# Interface mutations in an antibody Fv against a cupin domain protein

The target is a cupin type-2 domain-containing protein from Nitrobacteraceae.

Target sequence: MQKLFLTSIIAMLISSAHAQGITRDELKRADLTGKDMDVIVTIVTVLPGENLPRHIHPGEEVVYVLDGAMLELPDGSQRQFPTGAATINIRNVPHAEFKVAGDKALKMLTVHIVDKGKPVTEVVK

Starting Fv, with heavy and light chains each numbered sequentially: VH: QVQLVQSGAEVKKPGASVKVSCKAFGYTFTDYLIHWVRQAPGQGLEWVGWIRPSSGKTKYAQKFQGRVTMTRDTSISTAYMELSRLRSDDTAVYYCARRKVKKPGSGFDVWGQGTMVTVSS VL: DIQMTQSPSSVSASVGDRVTIACRASQDVRGFLNWYQQRPGKAPQLLIYAADNLQSGVPSRFSGSGSGTDFTLTINSLQPEDFATYYCQQSYWSPLTFGGGTKLEIK

Co-folded model of the target and the binder:
Amino acid sequence: MQKLFLTSIIAMLISSAHAQGITRDELKRADLTGKDMDVIVTIVTVLPGENLPRHIHPGEEVVYVLDGAMLELPDGSQRQFPTGAATINIRNVPHAEFKVAGDKALKMLTVHIVDKGKPVTEVVK
Amino acid sequence: QVQLVQSGAEVKKPGASVKVSCKAFGYTFTDYLIHWVRQAPGQGLEWVGWIRPSSGKTKYAQKFQGRVTMTRDTSISTAYMELSRLRSDDTAVYYCARRKVKKPGSGFDVWGQGTMVTVSS
Amino acid sequence: DIQMTQSPSSVSASVGDRVTIACRASQDVRGFLNWYQQRPGKAPQLLIYAADNLQSGVPSRFSGSGSGTDFTLTINSLQPEDFATYYCQQSYWSPLTFGGGTKLEIK
């Protein structure tokens, strides 16, 4: 316990700095009326330095930015992703690939309207 | 006035390393990323990666990860690209090019003259 | 990786002609598409950035259009100095990728 706890404290300190820099806090989930799909409301937080990889969903994703952040794009340029921005990501269309730059976390309200029985998020190459 | 000037041609044997320099003139070096792009003889253009001069941060194309190292010295406005464990298919002209950090969607508006690296046994 | 397909791979044209070069991305690159000109023995030069923005100092006979996956470079009233190879390049996805090039030969 002492050795595991010290290793866990060091690993947890290192892990809390690195391992889960992207959190998805599910707030609500319901069936979409008349379809075999879920409606899932989530708060997504991306810590500074974390990379949100290219990914798809088996349905639409609505995004509203609660707390904006500076983004680093694949070409190394930087752009503010502003608080209050909104977008809709379409079923199976790849989106993202950015890193959160600067000192502020990116915080988003997301709504996924997705097929039941599939992963909500699938990282793609 | 604004220009990027690269080091001269290099001839190397397989397994060696090469380090190409790219000196910037006529602009604020830290306002632009330096990208590296190569072109094998008679072939198209291939992106190698970028370095951010202000921080030294880099991003490399996956195929070069582990063999390429990009650095800079801001005191002399110079970027460097080092490619190790050279093989014959690394024979190419290597270009540095700049792009503005705070203008997403901009292109490579200034290029160095290119450095020919020949790898032969 | 995003494949950038240019067509045609080469074209022969006369001074004064209008030339159109197509570039297709294998996935949506939004408007993150640049065009470069490379004259023989020279470094590439930026012509068009962000799909349709003419780089400063580039003659107005050059224009770009398109979004998403399909893009076009147009040269109106071709001049002798336009003999070159033209490359498109996407910068939305990593790695950044170029088209295979279009060699423009002047008759």
């Amino acid at each position: 316990m002492q050795k595991l706890f010290l290793t866990s404290i060091i690993a947890m300190l290192i892990s809390s700095a690195h391992a889960q820099g992207i959190t998805r806090d599910e707030l609500k989930r319901a069936d979409l009326t008349g379809k075999d799909m879920d409606v899932i409301v989530t708060i997504v937080t991306v810590l500074p330095g974390e990379n949100l990889p290219r990914h798809i969903h088996p349905g639409e994703e609505v995004v509203y930015v609660l707390d904006g952040a500076m983004l680093e794009l694949p070409d190394g340029s930087q752009r503010q992703f502003p608080t209050g921005a909104a977008t809709i990501n379409i079923r199976n269309v790849p989106h993202a690939e950015f890193k959160v730059a600067g000192d502020k976390a990116l915080k988003m309200l997301t709504v996924h309207i997705v097929d039941k029985g599939k992963p909500v998020t699938e990282v793609v190459k | 006035q604004v220009q990027l000037v690269q080091s001269g041609a290099e001839v190397k044997k397989p397994g060696a390393s090469v380090k190409v320099s790219c000196k910037a003139f006529g602009y604020t070096f830290t306002d632009y990323l330096i990208h590296w792009v190569r072109q094998a003889p008679g072939q198209g253009l291939e992106w190698v990666g970028w370095i951010r001069p202000s921080s030294g941060k880099t991003k490399y194309a996956q195929k070069f990860q582990g063999r390429v190292t990009m650095t800079r010295d801001t005191s002399i406005s110079t970027a460097y690209m080092e490619l190790s464990r050279l093989r014959s298919d690394d024979t190419a002209v290597y270009y540095c090019a700049r792009r503005k950090v705070k203008k997403p969607g901009s292109g490579f508006d200034v290029w160095g003259q290119g450095t020919m690296v020949t790898v032969s046994s | 990786d995003i494949q950038m397909t240019q067509s045609p791979s080469s074209v022969s044209a006369s001074v004064g002609d209008r030339v159109t070069i197509a570039c297709r991305a294998s996935q949506d690159v939004r408007g993150f598409l640049n065009w470069y000109q490379q004259r023989p023995g020279k470094a590439p030069q930026l012509l068009i950035y962000a799909a349709d923005n003419l780089q400063s100092g580039v003659p107005s006979r050059f224009s770009g259009s398109g979004s998403g996956t399909d893009f076009t470079l147009t040269i109106n009233s071709l001049q002798p100095e336009d003999f070159a190879t033209y490359y498109c390049q996407q910068s939305y996805w990593s790695p950044l990728t170029f088209g295979g090039g279009t060699k423009l030969e002047i008759k």

Every structure and outcome here is a computational prediction, and none comes from a laboratory measurement.

## Heavy CDR2 and CDR3

Heavy W50V/R52H is predicted to bind much more weakly than the starting Fv, which serves as the initial baseline. Heavy Trp50 lies against target Glu72, Asp75 and Gly76 and hydrogen-bonds to the Pro74 backbone. Heavy Arg52 forms a salt bridge with target Glu72, bonds to the Gly76 backbone and contacts Gln78. The variant cannot be placed reliably, plausibly because the shorter side chains give up both aromatic surface and charge pairing.

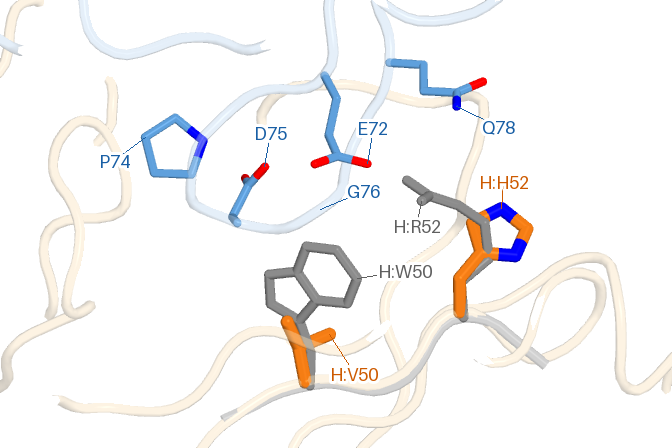
Heavy W50V/R52H is overlaid on the baseline pose, with old side chains in gray, new ones in orange and target Glu72, Pro74, Asp75, Gly76 and Gln78 in blue. Each close-up shows one of several predicted models, with close polar atoms joined by dashes; the text goes by what most predictions agree on, which may be fewer bonds.

Heavy K57H/K100H is computed to be favorable and becomes the baseline. Heavy Lys57 touches target Glu72 but sits near the like charge of target Lys99. The largely neutral histidine only grazes both, which may relieve repulsion. Heavy position 100 skims target Ser77 with either side chain. Elsewhere, the heavy Gly105 backbone gains a hydrogen bond to target Asp75, while some packing against target Leu73, Ser77 and Gln78 is lost.

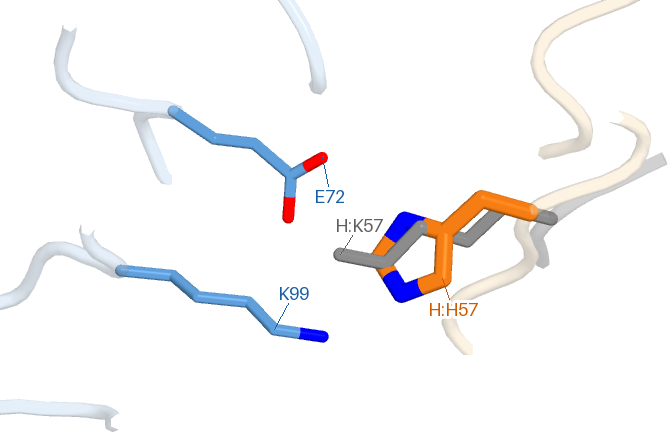
Heavy K57H is shown with target Glu72 and Lys99.

## Light CDR3 and the heavy loops

Light S91G/S94R is predicted to be very harmful. Light position 94 trades a backbone hydrogen bond to target Glu97 for a salt bridge, while light position 91 stays in marginal contact with target Asp75. Light Phe32 regains contact with target Leu73, but heavy Gly105 loses its bond to Asp75. The new charge pair apparently does not make up for the backbone interactions.

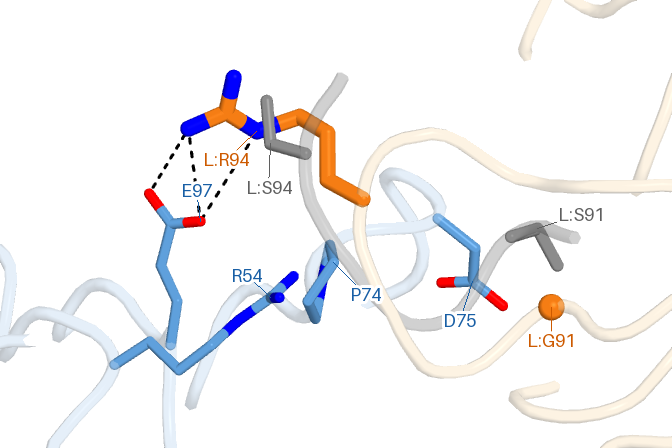
Light S91G/S94R is shown with target Arg54, Pro74, Asp75 and Glu97.

Combining the heavy reversion H57K with light W93F is computed to be unfavorable. The lysine again approaches target Lys99. Light Trp93 rests against target Arg54, Pro94, His95 and Glu97, whereas phenylalanine retains only Arg54, and light Ser94 loses its bond to Glu97. Renewed repulsion, the altered light loop or both could be responsible.

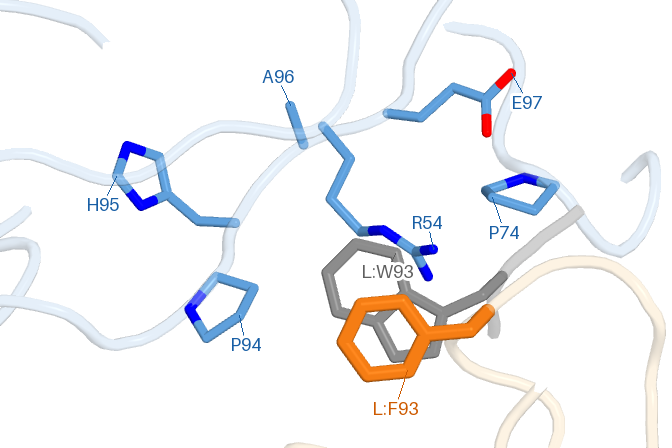
Light W93F appears beside target Arg54, Pro74, Pro94, His95, Ala96 and Glu97.

With heavy V101T and light S94K, the Fv is predicted to bind more weakly. Heavy position 101 keeps its backbone-to-backbone hydrogen bond with target Gln78. Light Lys94, however, merely brushes target Pro74 and Glu97, and Glu97 loses both its bond to the light backbone and its salt bridge with heavy Lys59. This suggests a cost around Glu97, although the mutations are not separated.

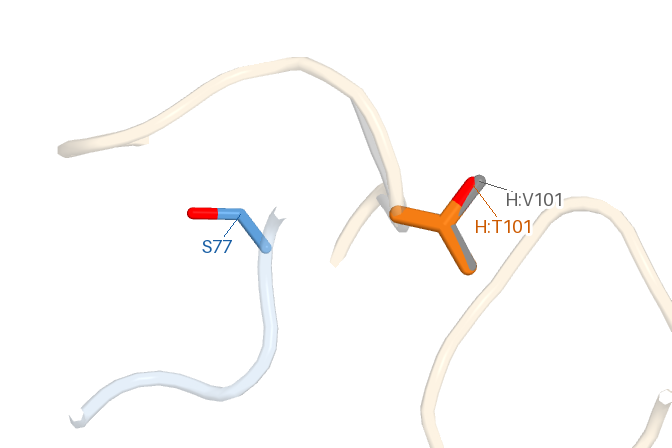
Heavy V101T is shown with target Ser77.

## The surface around target Asp75 and its flanks

Heavy H35R with light L96H is computed to be strongly unfavorable. In the baseline, heavy His35 in CDR1 and light Leu96 in CDR3 both press against target Asp75, and the histidine hydrogen-bonds to its backbone. No dependable pose emerges for the variant. Although arginine complements aspartate in charge, it may be too long for this site.

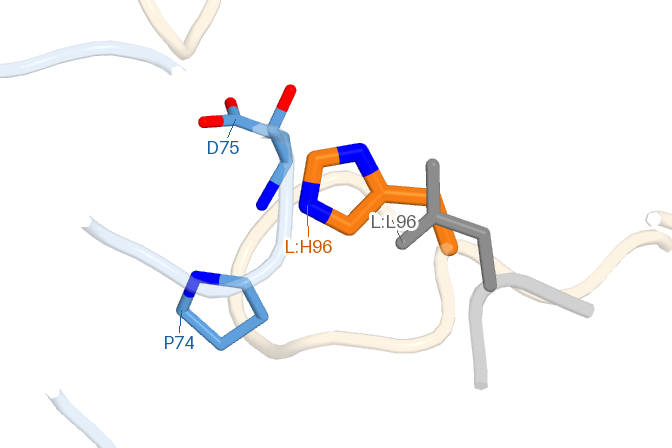
Light L96H is overlaid on the baseline pose near target Pro74 and Asp75.

The variant carrying heavy P104T and light W93Q is predicted to bind far more weakly. Heavy Pro104 in CDR3 lies against target Leu73, Ser77 and Arg79, and light Trp93 covers the patch around target Arg54 and Pro94. Both rings give way to polar side chains, but the resulting complex is too uncertain to show which change matters.

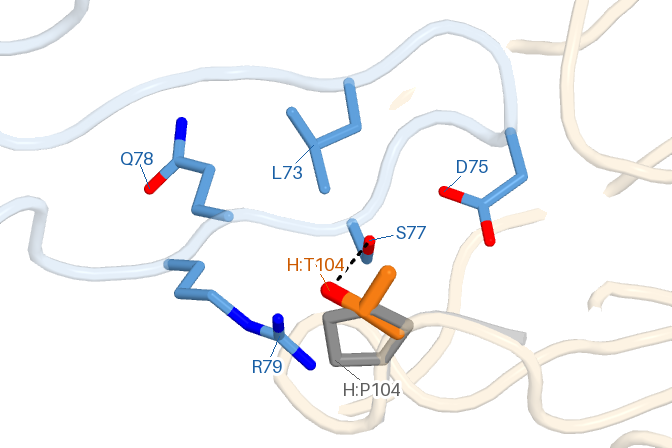
Heavy P104T appears with target Leu73, Asp75, Ser77, Gln78 and Arg79.

Heavy L33D/S54K is predicted to be severely harmful. Heavy Leu33 in CDR1 rests on target Gly76, whereas heavy Ser54 in CDR2 has no consistent target contact. The variant's placement is unresolved, but aspartate would remove nonpolar surface and could be repelled by nearby target Asp75.

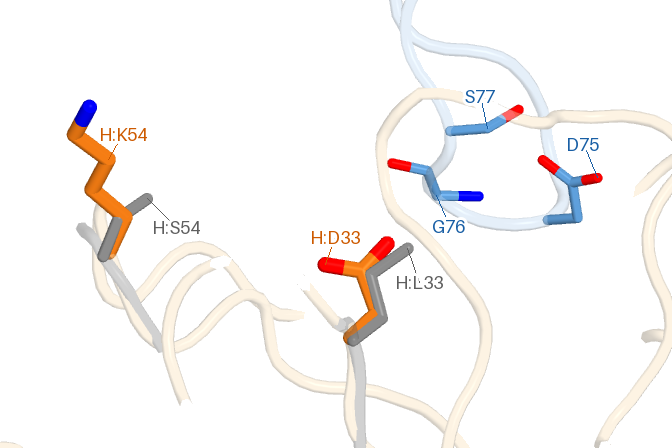
Heavy L33D/S54K is superimposed on the baseline pose with target Asp75, Gly76 and Ser77.

Light Q27E/L96R is computed to be highly unfavorable. Light Gln27 in CDR1 only skirts target Arg54 and Pro94, while light Leu96 sits directly against target Asp75. Without a trustworthy pose the cause remains open, though a long, charged arginine may fit poorly in the space that leucine fills.

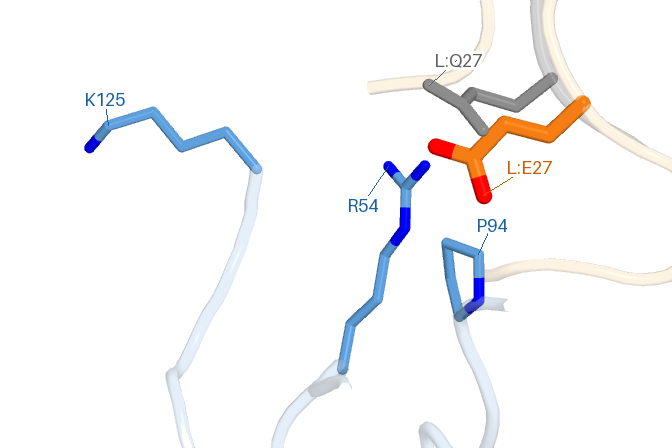
Light Q27E is overlaid on the baseline pose with target Arg54, Pro94 and Lys125.

When heavy L33D is paired with light L96F, the Fv is predicted to bind much more weakly. The leucines touching target Gly76 and Asp75 are both replaced, and no reliable complex results. Phenylalanine is still nonpolar but may crowd the site. Its own effect is unclear, since heavy L33D also fares badly with a different partner.

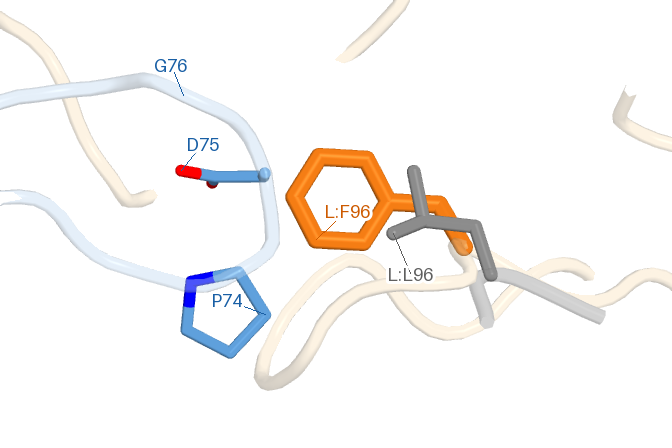
Light L96F is superimposed on the baseline pose near target Pro74, Asp75 and Gly76.

## Light position 93 and the heavy loops

Heavy H100Q with light W93E is predicted to be very harmful. Heavy position 100 remains at the fringe of target Ser77. Light Glu93 contacts target Arg54 and forms a salt bridge with it, but gives up the tryptophan's other contacts. Heavy Val101 regains packing against target Gln78, yet the backbone bonds from heavy Gly105 to target Asp75 and from light Ser94 to target Glu97 disappear. Again, an added salt bridge seems insufficient compensation.

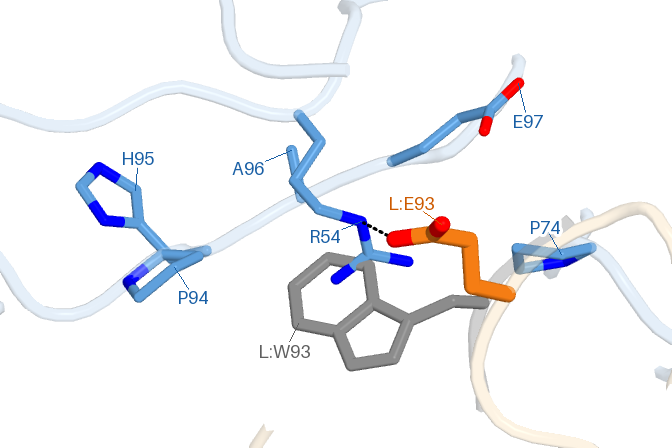
Light W93E is shown with target Arg54, Pro74, Pro94, His95, Ala96 and Glu97.

Together, heavy W50R and light W93N are computed to be strongly unfavorable. They remove the aromatic rings that cover target Glu72, Asp75 and Gly76 and the patch around target Arg54, leaving the binding mode uncertain. Both variants that replace heavy Trp50 fare very poorly, which suggests that it matters, though neither isolates it.

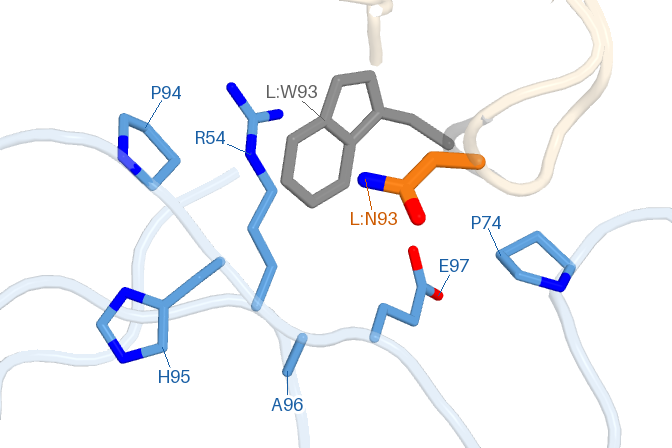
Light W93N is overlaid on the baseline pose with target Arg54, Pro74, Pro94, His95, Ala96 and Glu97.

Heavy P104S with light W93G is predicted to bind more tightly, and both mutations join the baseline. Heavy Ser104 replaces the proline's packing with a hydrogen bond to target Arg79. Light Gly93 scarcely reaches target Arg54, Pro74 and Glu97, but light Ile2 now settles against Arg54 and light Leu96 against Pro74. Removing the side chain altogether may let neighboring residues approach in a way that mid-sized replacements do not, although the serine could also account for the gain.

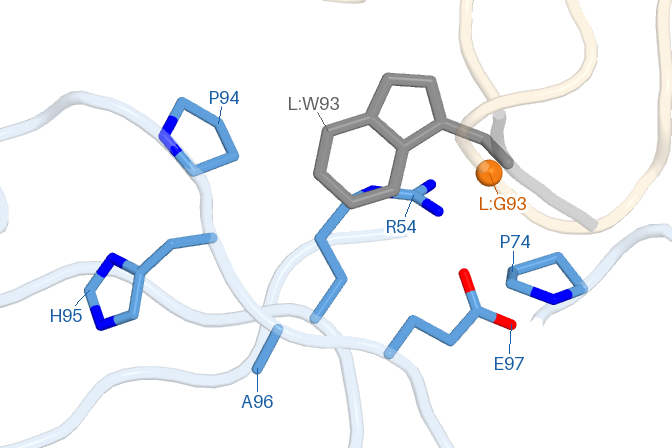
Light W93G appears beside target Arg54, Pro74, Pro94, His95, Ala96 and Glu97.

## The loops facing target Asp75 to Gln78

Heavy L33P/V101I is predicted to be severely harmful. Heavy Leu33 covers target Gly76, and heavy Val101 pairs with target Gln78 through backbone atoms, which isoleucine could in principle also do. The variant has no credible placement, so distortion of CDR1 by proline is only a plausible explanation.

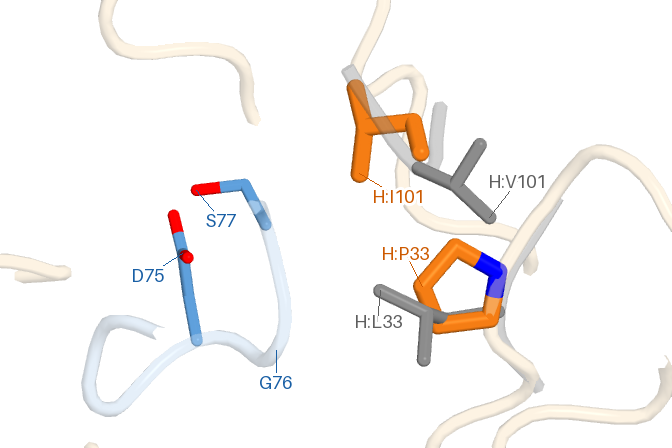
Heavy L33P/V101I is superimposed on the baseline pose with target Asp75, Gly76 and Ser77.

Heavy P53A/R99G is predicted to be helpful and is carried into the baseline. Heavy position 53 in CDR2 has no persistent target contact before or after. Heavy Arg99 in CDR3 lies against target Asp75 and forms a salt bridge with it, and glycine does neither. The contacts do not explain the improvement, which might instead reflect a change in loop shape.

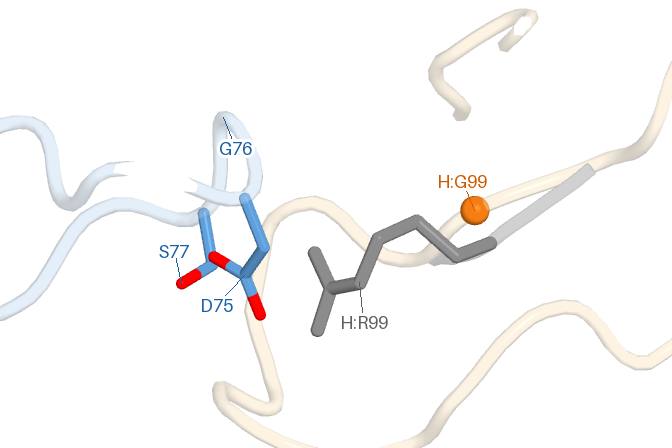
Heavy R99G is shown with target Asp75, Gly76 and Ser77.

Heavy H35E with light G93E is computed to be highly unfavorable. Heavy His35 holds target Asp75 through packing and a bond to its backbone, and glutamate would bring a like charge alongside. Light Glu93 restores a side chain where glycine leaves room near target Arg54, Pro74 and Glu97. Either could contribute, but the variant cannot be positioned with confidence.

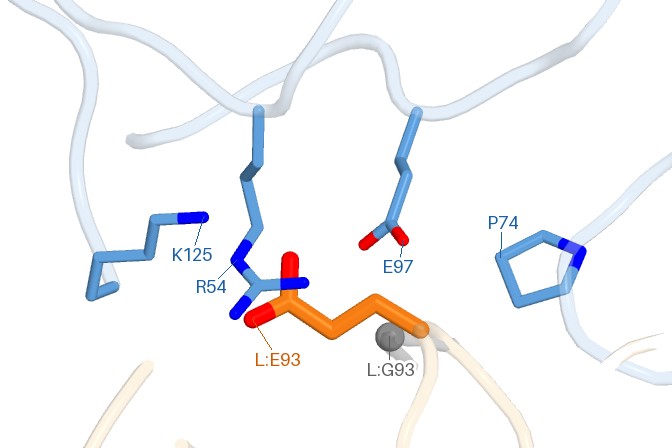
Light G93E is overlaid on the baseline pose with target Arg54, Pro74, Glu97 and Lys125.

## The whole interface

The best design carries heavy P53A/K57H/R99G/K100H/P104S and light W93G, and is predicted to bind much more tightly than the starting Fv.

Its sequence is: VH: QVQLVQSGAEVKKPGASVKVSCKAFGYTFTDYLIHWVRQAPGQGLEWVGWIRASSGHTKYAQKFQGRVTMTRDTSISTAYMELSRLRSDDTAVYYCARGHVKKSGSGFDVWGQGTMVTVSS VL: DIQMTQSPSSVSASVGDRVTIACRASQDVRGFLNWYQQRPGKAPQLLIYAADNLQSGVPSRFSGSGSGTDFTLTINSLQPEDFATYYCQQSYGSPLTFGGGTKLEIK

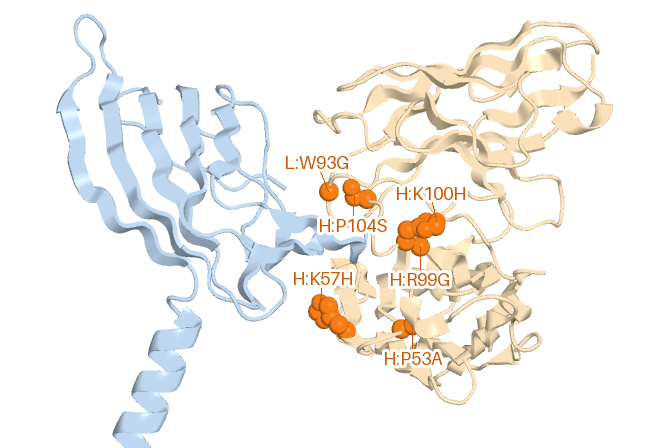
The final complex shows the target in pale blue and the Fv in pale orange, with side chains that differ from the start as orange spheres.

In this confidently modelled complex, heavy His57 hydrogen-bonds to target Glu72 and Lys99. Light Gln27 bonds to target Arg54, light Asp1 and Gln27 to the backbone of target Lys125, and light Arg30 to the backbone of target Pro94.

The predictions favor a binder that surrounds the target segment from Glu72 to Gln78 with close packing and backbone hydrogen bonds. Because mutations come in pairs, preferences at single positions are inferred. The core calls for leucines at heavy 33 and light 96, histidine at heavy 35, tryptophan at heavy 50 and arginine at heavy 52. Backbone bonds from heavy Val101, heavy Gly105 and light Ser94 support it at target Gln78, Asp75 and Glu97, respectively. Around this core, the predictions favor a largely neutral hydrogen-bonding residue at heavy 57, a small polar one at heavy 104, and glycines at heavy 99 and light 93.

They disfavor acidic residues near target Asp75, proline at heavy 33, charged or bulkier replacements at heavy 35 and light 96, and lysine beside target Lys99. Mid-sized side chains at light 93 and long basic ones at light 94 also fare poorly, even where they add a salt bridge.